Student: The target is the translation repressor RelE from Gallibacterium anatis: MAKFNLNAKNSFKRDAKKNLDLFFTAEWLEVINCLVNRISMPDKYCDHQLKGKLKVFRKCHVRPDLLLVYSVNEKLKQIELIRLASHSDLF

The starting binder is a nanobody, numbered sequentially along its chain: QVQLQESGGGLVQPGGSLRLSCAASGDVDHILKVGWYRQSPGKQRELVATILYDGTTSHVYSVKGRFTISRENAKNAWYLQMNSLKPEDTGVYYCHANSLPTGDSWGQGTQVTVSS

In silico complex, binder last:
């Protein structure tokens, strides 16, 4: 089973500084485990592809009010972490 | 970077109509949201309407039923149709785009003046 590496964009790093407590939660660890092992996330995280020109991106709810935007690079076997923000901040 | 150019402002009588246009250039492939904002003299810039990448629109209460935000995907252009204009709609109208992974871009604004 192929494992993917995580890569954080600078945009994600800025968002992460506002949400440091998240990274010590079981929810975050579960989401990351699914991403690096390319396993479907449990339904509660509402993981799905964005539509249209943004279809290279996916989003999921790491908390009900906190979204992770990421992309998957199959060629390089990398998960690109893009944003970590509330729905209202992002949309 | 996304560059935005507004057009279509001008002087109009109360009850008249204007159509504002916002053209985007540069890194336009990942625009997440476009919004129209306006600023009257001495006031803070305020949101008027937004349109998301999936076509979902929102309008603030004061313009609902009178203004309509729309987009033309093939041209990377967005519009604000303004009908039944009132003197309180006077201001500089700005186009704003939010992009992934990052980017908040503003146009330079277009003046709308509603006066009898």
């Amino acid at each position: 089973m192929a494992k993917f590496n995580l890569n954080a964009k600078n945009s994600f790093k800025r968002d992460a500084k506002k949400n440091l407590d998240l990274f010590f939660t079981a929810e975050w660890l579960e989401v990351i485990n699914c991403l690096v092992n390319r396993i479907s996330m449990p339904d509660k995280y509402c993981d799905h592809q964005l539509k249209g020109k943004l279809k290279v991106f996916r989003k999921c709810h790491v908390r009900p009010d906190l979204l992770l935007v990421y992309s998957v690079n199959e060629k390089l076997k990398q998960i690109e972490l893009i944003r970590l923000a509330s729905h209202s901040d992002l949309f | 970077q996304v560059q935005l150019q507004e057009s279509g402002g001008g002087l109009v009588q109360p009850g008249g109509s204007l159509r504002l246009s916002c053209a985007a250039s540069g890194d336009v492939d990942h625009i997440l949201k476009v919004g129209w904002y306006r600023q009257s003299p001495g006031k803070q810039r305020e949101l008027v309407a937004t349109i998301l990448y999936d076509g979902t629109t929102s309008h603030v209460y004061s313009v609902k039923g009178r203004f309509t935000i729309s987009r033309e995907n093939a041209k990377n252009a967005w519009y604000l149709q303004m009908n039944s204009l009132k003197p309180e709609d006077t201001g500089v109208y700005y186009c704003h785009a939010n992009s992934l992974p990052t980017g908040d871009s503003w146009g330079q604004g277009t003046q709308v003046t509603v006066s009898s």

Tutor: All structures and binding effects here are predictions rather than measurements, and they may be mistaken.

Student: Binder Leu32 rests against target Leu90 and Phe91. What does p.Leu32Trp do?

Tutor: The modelled interaction gets much weaker, and no reliable binding arrangement emerges. Tryptophan may be too bulky for this spot.

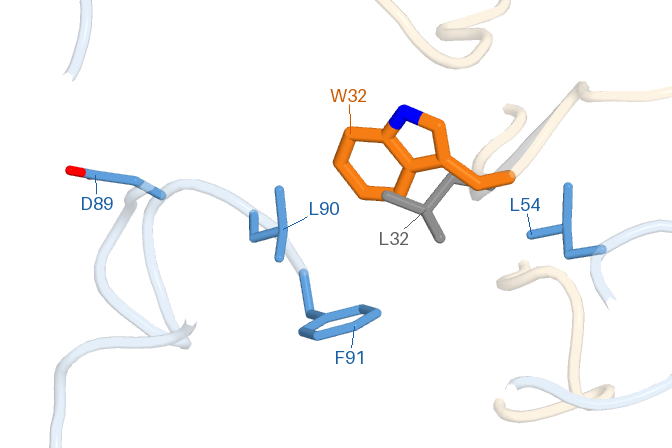
The p.Leu32Trp substitution, with the old side chain gray, the new one orange, and target Leu54, Asp89, Leu90 and Phe91 blue. Here and below, any dashes link polar atoms that lie close in one sampled model; a bond that most other predictions lack is treated as absent in the text.

Student: What about p.Pro101Phe in CDR3? The proline only grazes target Ser11, Ile82 and Arg83.

Tutor: It scores far above the start and becomes the working design. Phe101 lies against target Lys9, Phe57 and Ile82, and its backbone hydrogen-bonds to target Arg14. The ring probably covers a hydrophobic patch that proline leaves open. Elsewhere, binder Tyr53 gains a hydrogen bond and Asp54 a salt bridge to target Lys51, while binder Lys33 moves its hydrogen bond from the backbone of target Phe91 to that of Ser88.

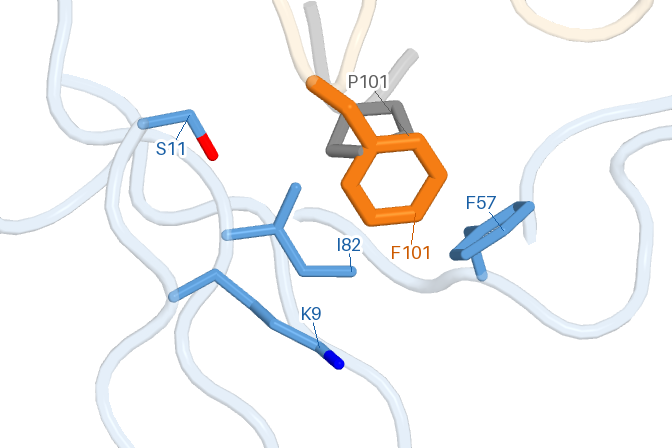
The p.Pro101Phe substitution with target Lys9, Ser11, Phe57 and Ile82.

Student: And p.Leu52Phe + p.Tyr53Glu? Both old residues touch target Phe91, and the tyrosine also meets target Lys51 and Leu54.

Tutor: This mutant is much less likely to bind, by the model. Phe52 still reaches target Phe91, but Glu53 keeps only target Leu54. Losing the tyrosine's broad ring may be costly, though the two effects cannot be separated.

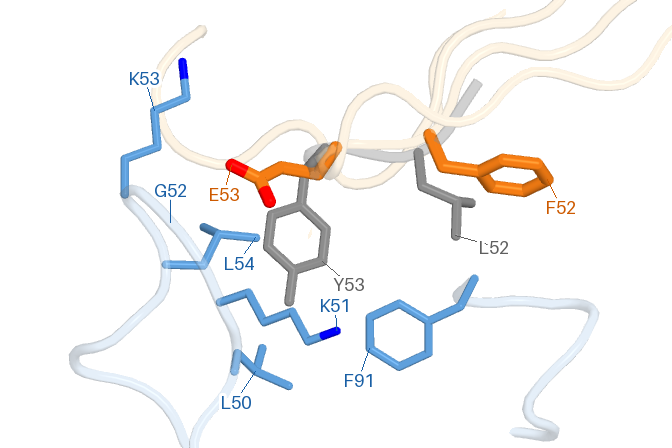
The p.Leu52Phe + p.Tyr53Glu pair with target Lys51, Leu54 and Phe91.

Student: How does p.Leu32Gly + p.Tyr53Phe fare? The leucine contacts target Leu90 and Phe91, and the tyrosine hydrogen-bonds to the backbone of target Lys51.

Tutor: It scores far below the working design. Phe53 keeps the ring contacts without the hydrogen bond, and Gly32 merely brushes target Leu54. The salt bridge to target Lys51 and hydrogen bonds to target Arg83 also go. The missing leucine side chain, the missing hydroxyl or both could be responsible.

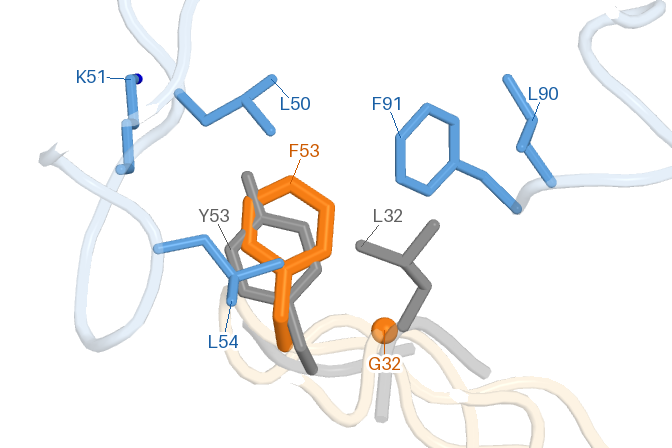
The p.Leu32Gly + p.Tyr53Phe pair with target Lys51, Leu54, Leu90 and Phe91.

Student: Binder Leu100 sits against target Phe57 and Ile82, its backbone hydrogen-bonded to target Ser11. What happens with p.Leu100Asn?

Tutor: It is expected to hurt badly, and the binder has no dependable placement. Asparagine is similar in size, but its polar amide probably suits this oily surface poorly.

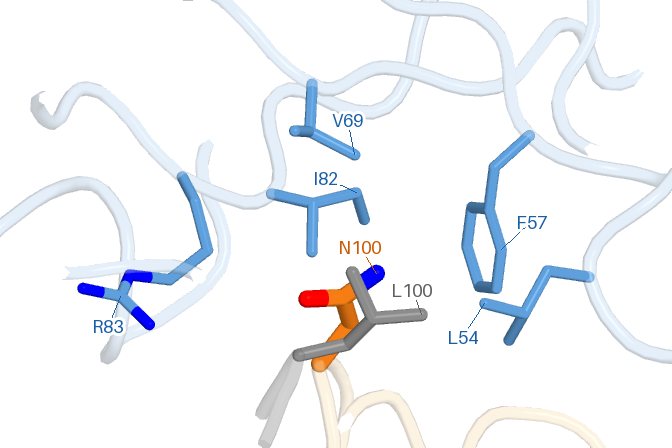
The p.Leu100Asn substitution with target Phe57, Val69 and Ile82.

Student: And p.Asp54Leu + p.Phe101Ile? The aspartate pairs with target Lys51, and the ring touches target Lys9, Phe57 and Ile82.

Tutor: Predicted binding weakens sharply. Leu54 touches target Lys51 without a salt bridge, and Ile101 retains only target Phe57. Both the lost charge pair and the reduced coverage may contribute.

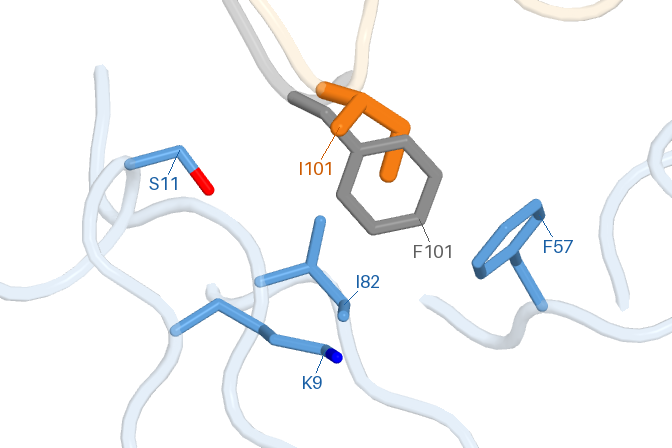
The p.Phe101Ile substitution with target Lys9, Ser11, Phe57 and Ile82.

Student: What about p.Leu52Ile + p.Tyr53Val, where the old pair covers target Lys51, Leu54 and Phe91?

Tutor: It scores below the working design. Ile52 holds on to target Phe91, while Val53 only skims target Leu54. Valine seems too short to stand in for tyrosine, although the isoleucine may share the blame.

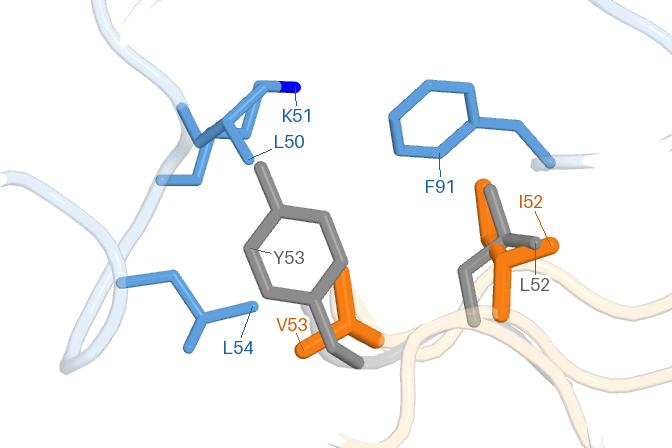
The p.Leu52Ile + p.Tyr53Val pair with target Leu50, Lys51, Leu54 and Phe91.

Student: Binder Asn98 hydrogen-bonds to target Arg83 and the backbone of target Asp89. What does p.Asn98Tyr do?

Tutor: The modelled interaction gets weaker. Tyr98 still bonds to target Arg83 and leans on target Asp89 and Leu90, but binder Leu32 loses target Phe91 and binder Asp54 loses its salt bridge. Accommodating the ring may shift the rest of the interface.

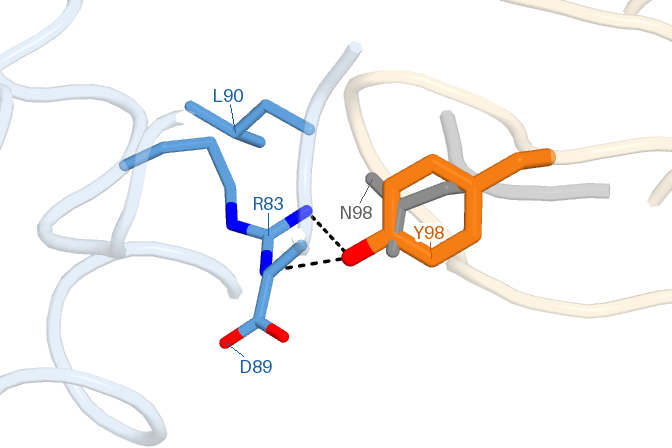
The p.Asn98Tyr substitution with target Arg83, Asp89 and Leu90.

Student: And p.Asp29Trp + p.Tyr53Glu? The aspartate hardly reaches target Leu54, while the tyrosine spans target Lys51, Leu54 and Phe91.

Tutor: The pair is expected to hurt. Both new residues contact target Lys53, with Glu53 hydrogen-bonding to its backbone, but the glutamate misses target Lys51 and Phe91. The new contacts apparently fail to make up for those lost.

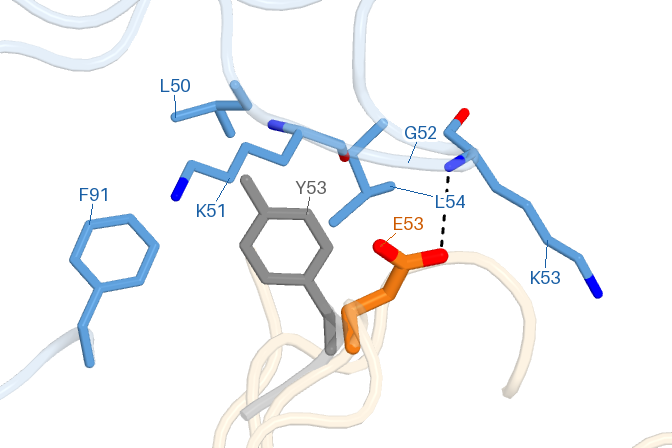
The p.Tyr53Glu substitution with target Lys51, Lys53, Leu54 and Phe91.

Student: Binder Lys33 contacts target Ser88 and Phe91, and binder Phe101 covers target Lys9, Phe57 and Ile82. How does p.Lys33Tyr + p.Phe101Ile do?

Tutor: It scores far below the working design, with no trustworthy arrangement to inspect. Both mutants carrying Ile101 fare badly, but neither isolates its effect.

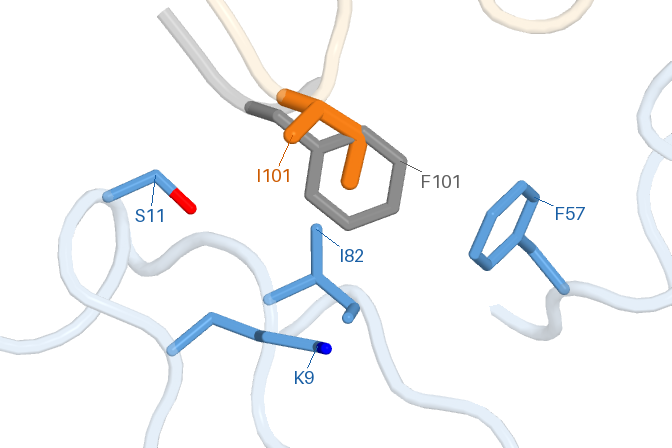
The p.Phe101Ile substitution with target Lys9, Ser11, Phe57 and Ile82.

Student: What about p.Leu32Arg, at the leucine beside target Leu90 and Phe91?

Tutor: By the model, binding is much less likely, and the binder's position is uncertain. A long, charged side chain probably fits poorly among these hydrophobic neighbours.

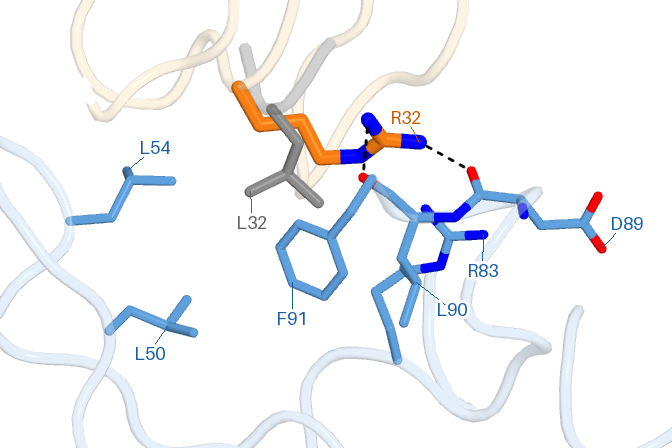
The p.Leu32Arg substitution with target Arg83, Asp89, Leu90 and Phe91.

Student: And p.Lys33His? The lysine hydrogen-bonds to the backbone of target Ser88 and lies along target Phe91.

Tutor: Predicted binding gets weaker. His33 bonds to the backbone of target Asp89 instead and touches target Leu90 and Phe91, while binder Leu32 loses target Phe91. A short, rigid ring may be unable to reproduce lysine's reach.

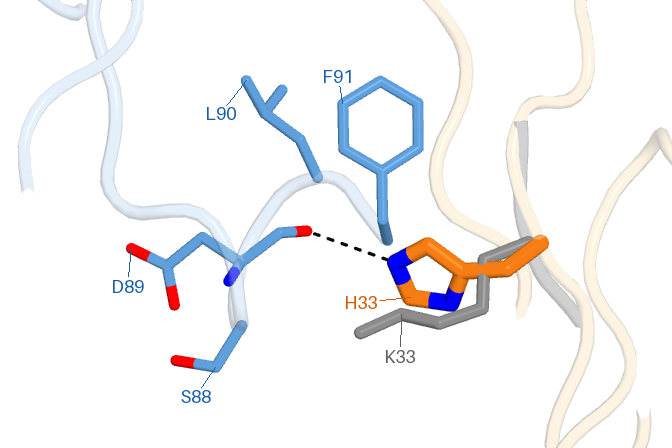
The p.Lys33His substitution with target Ser88, Asp89, Leu90 and Phe91.

Student: What happens with p.Lys33Tyr + p.Leu100Asp? The lysine meets target Ser88 and Phe91, and the leucine meets target Ser11, Phe57 and Ile82.

Tutor: It is expected to hurt greatly, and the model settles on no convincing complex. A charge against hydrophobic residues is plausibly costly, echoing p.Leu100Asn, but the tyrosine may also matter.

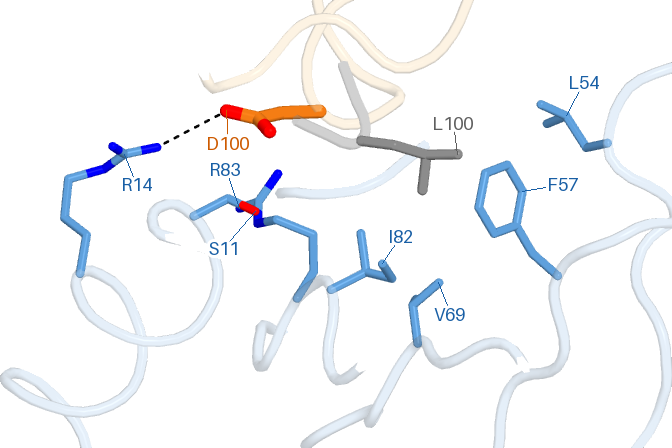
The p.Leu100Asp substitution with target Ser11, Phe57, Val69 and Ile82.

Student: And p.Asp54Trp + p.Gly103Asp? The aspartate forms the salt bridge to target Lys51, and the glycine scarcely meets target Arg14 and Arg83.

Tutor: It scores about level, so the working design stays. Trp54 rests on target Lys51 and Phe91, and Asp103 forms a salt bridge with target Arg14. These gains may offset losing the old salt bridge and contacts from binder Tyr53 and Asn98.

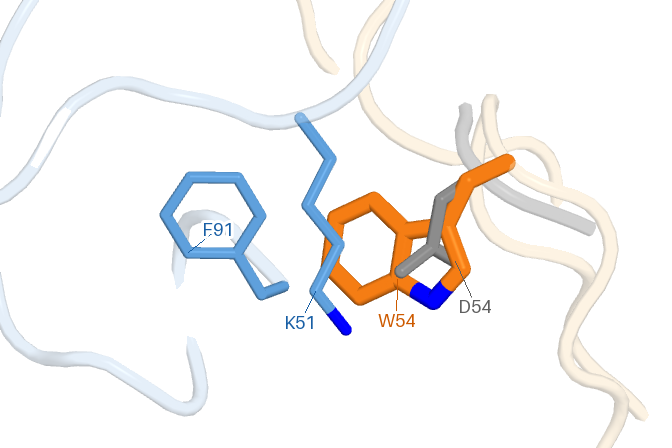
The p.Asp54Trp substitution with target Lys51 and Phe91.

Student: How about p.Leu32Phe, again at the contact with target Leu90 and Phe91?

Tutor: The modelled interaction gets far weaker. Phe32 keeps only target Leu90, and polar links to target Lys51 and Arg83 disappear elsewhere. Together with the tryptophan and arginine results, this suggests that leucine's shape matters as well as its hydrophobicity.

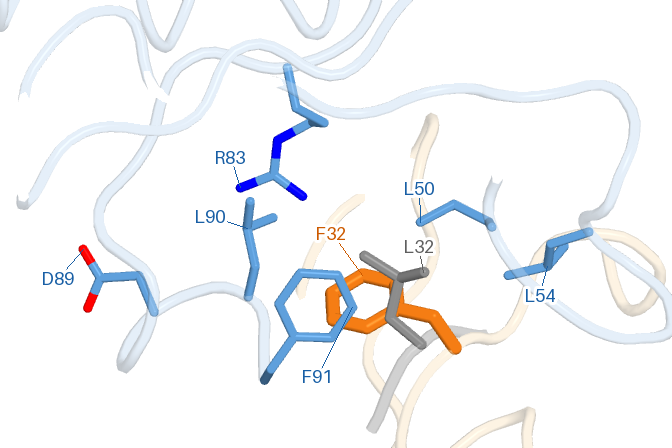
The p.Leu32Phe substitution with target Arg83, Leu90 and Phe91.

Student: What does p.Phe101Tyr do, where the ring meets target Lys9, Phe57 and Ile82?

Tutor: Predicted binding is essentially unchanged, and Phe101 stays. Tyrosine makes the same contacts, including the backbone hydrogen bond to target Arg14, so the shared ring is probably what counts.

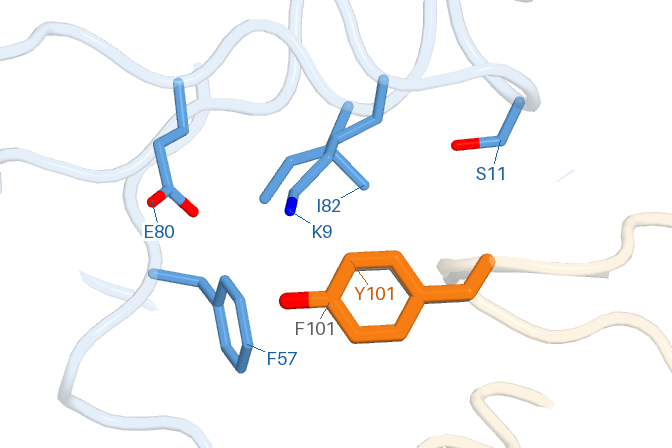
The p.Phe101Tyr substitution with target Lys9, Phe57, Glu80 and Ile82.

Student: Binder Leu52 touches target Phe91. What about p.Leu52Lys?

Tutor: It scores below the working design. Lys52 still touches target Phe91, so the contacts do not explain the drop. Partly burying a charge is one possible cost.

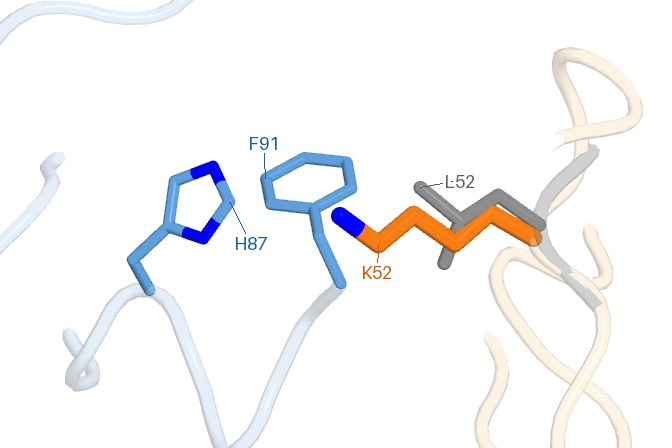
The p.Leu52Lys substitution with target His87 and Phe91.

Student: And p.Ser58Asn + p.Thr102Ser? The serine has no consistent target contact, and the threonine just grazes target Arg14.

Tutor: The modelled interaction gets stronger, and both substitutions join the working design. Asn58 still has no regular partner on the target, and Ser102 only brushes target Arg14. The contacts reveal neither the cause nor which substitution helps.

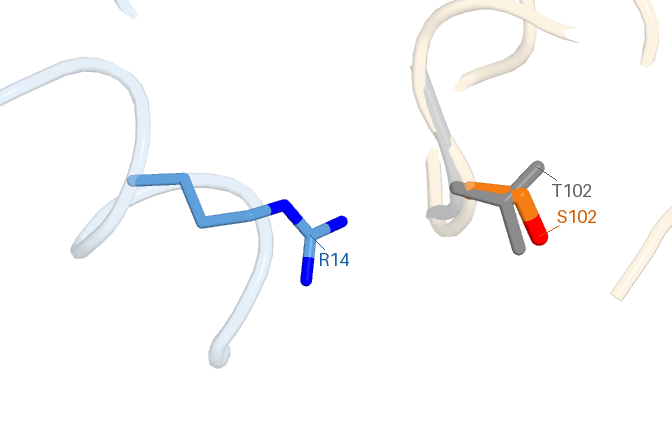
The p.Thr102Ser substitution with target Arg14.

Student: What does p.Lys33Phe do, given the lysine's contacts with target Ser88 and Phe91?

Tutor: It scores far below the new working design. Phe33 lies against target Asp89 and Leu90 instead, and its side chain cannot hydrogen-bond to the target backbone. That may explain why it costs more than histidine does.

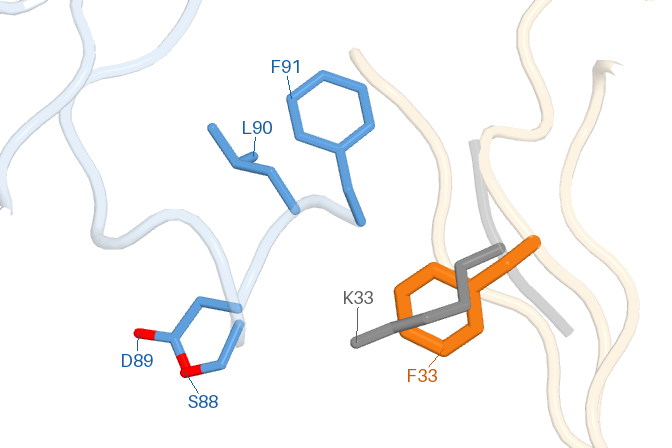
The p.Lys33Phe substitution with target Ser88, Asp89, Leu90 and Phe91.

Student: Which design comes out best overall?

Tutor: The one carrying p.Ser58Asn + p.Pro101Phe + p.Thr102Ser. It scores far above the start, with moderate confidence in its predicted interface.

Its sequence is: QVQLQESGGGLVQPGGSLRLSCAASGDVDHILKVGWYRQSPGKQRELVATILYDGTTNHVYSVKGRFTISRENAKNAWYLQMNSLKPEDTGVYYCHANSLFSGDSWGQGTQVTVSS

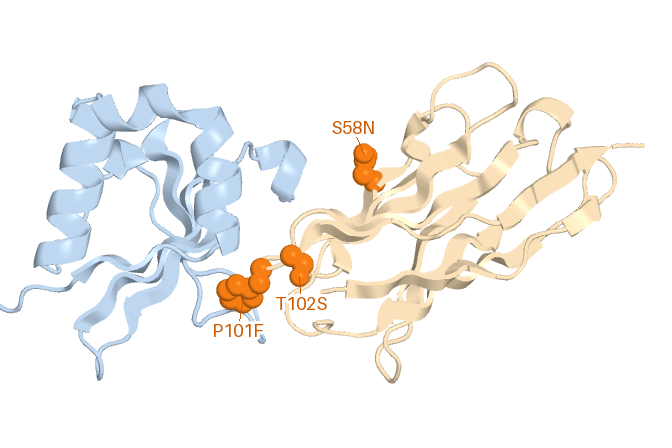
The whole final complex, with the target pale blue, the binder pale orange, and side chains that differ from the start as orange spheres.

Student: So what does this target want from a binder?

Tutor: The predictions favor covering target Phe57 and Ile82 with binder Leu100 and an aromatic ring at 101, either phenylalanine or tyrosine. Around target Leu90 and Phe91, they favor binder Leu32, Leu52 and a flexible Lys33 that reaches the backbone of target Ser88. Binder Tyr53 appears to suit target Lys51, Leu54 and Phe91, although it is never changed alone.

Polar contacts complete the modelled interface: binder Asn98 and the backbone of Ser99 hydrogen-bond to target Arg83, and binder Asp54 pairs with target Lys51, though that salt bridge may be replaceable. Binder Asn58 and Ser102 are favored together for unclear reasons.

On the binder, the predictions argue against larger side chains at 32, rings at 33, tyrosine at 98, lysine at 52, short or acidic residues at 53, and polar ones at 100.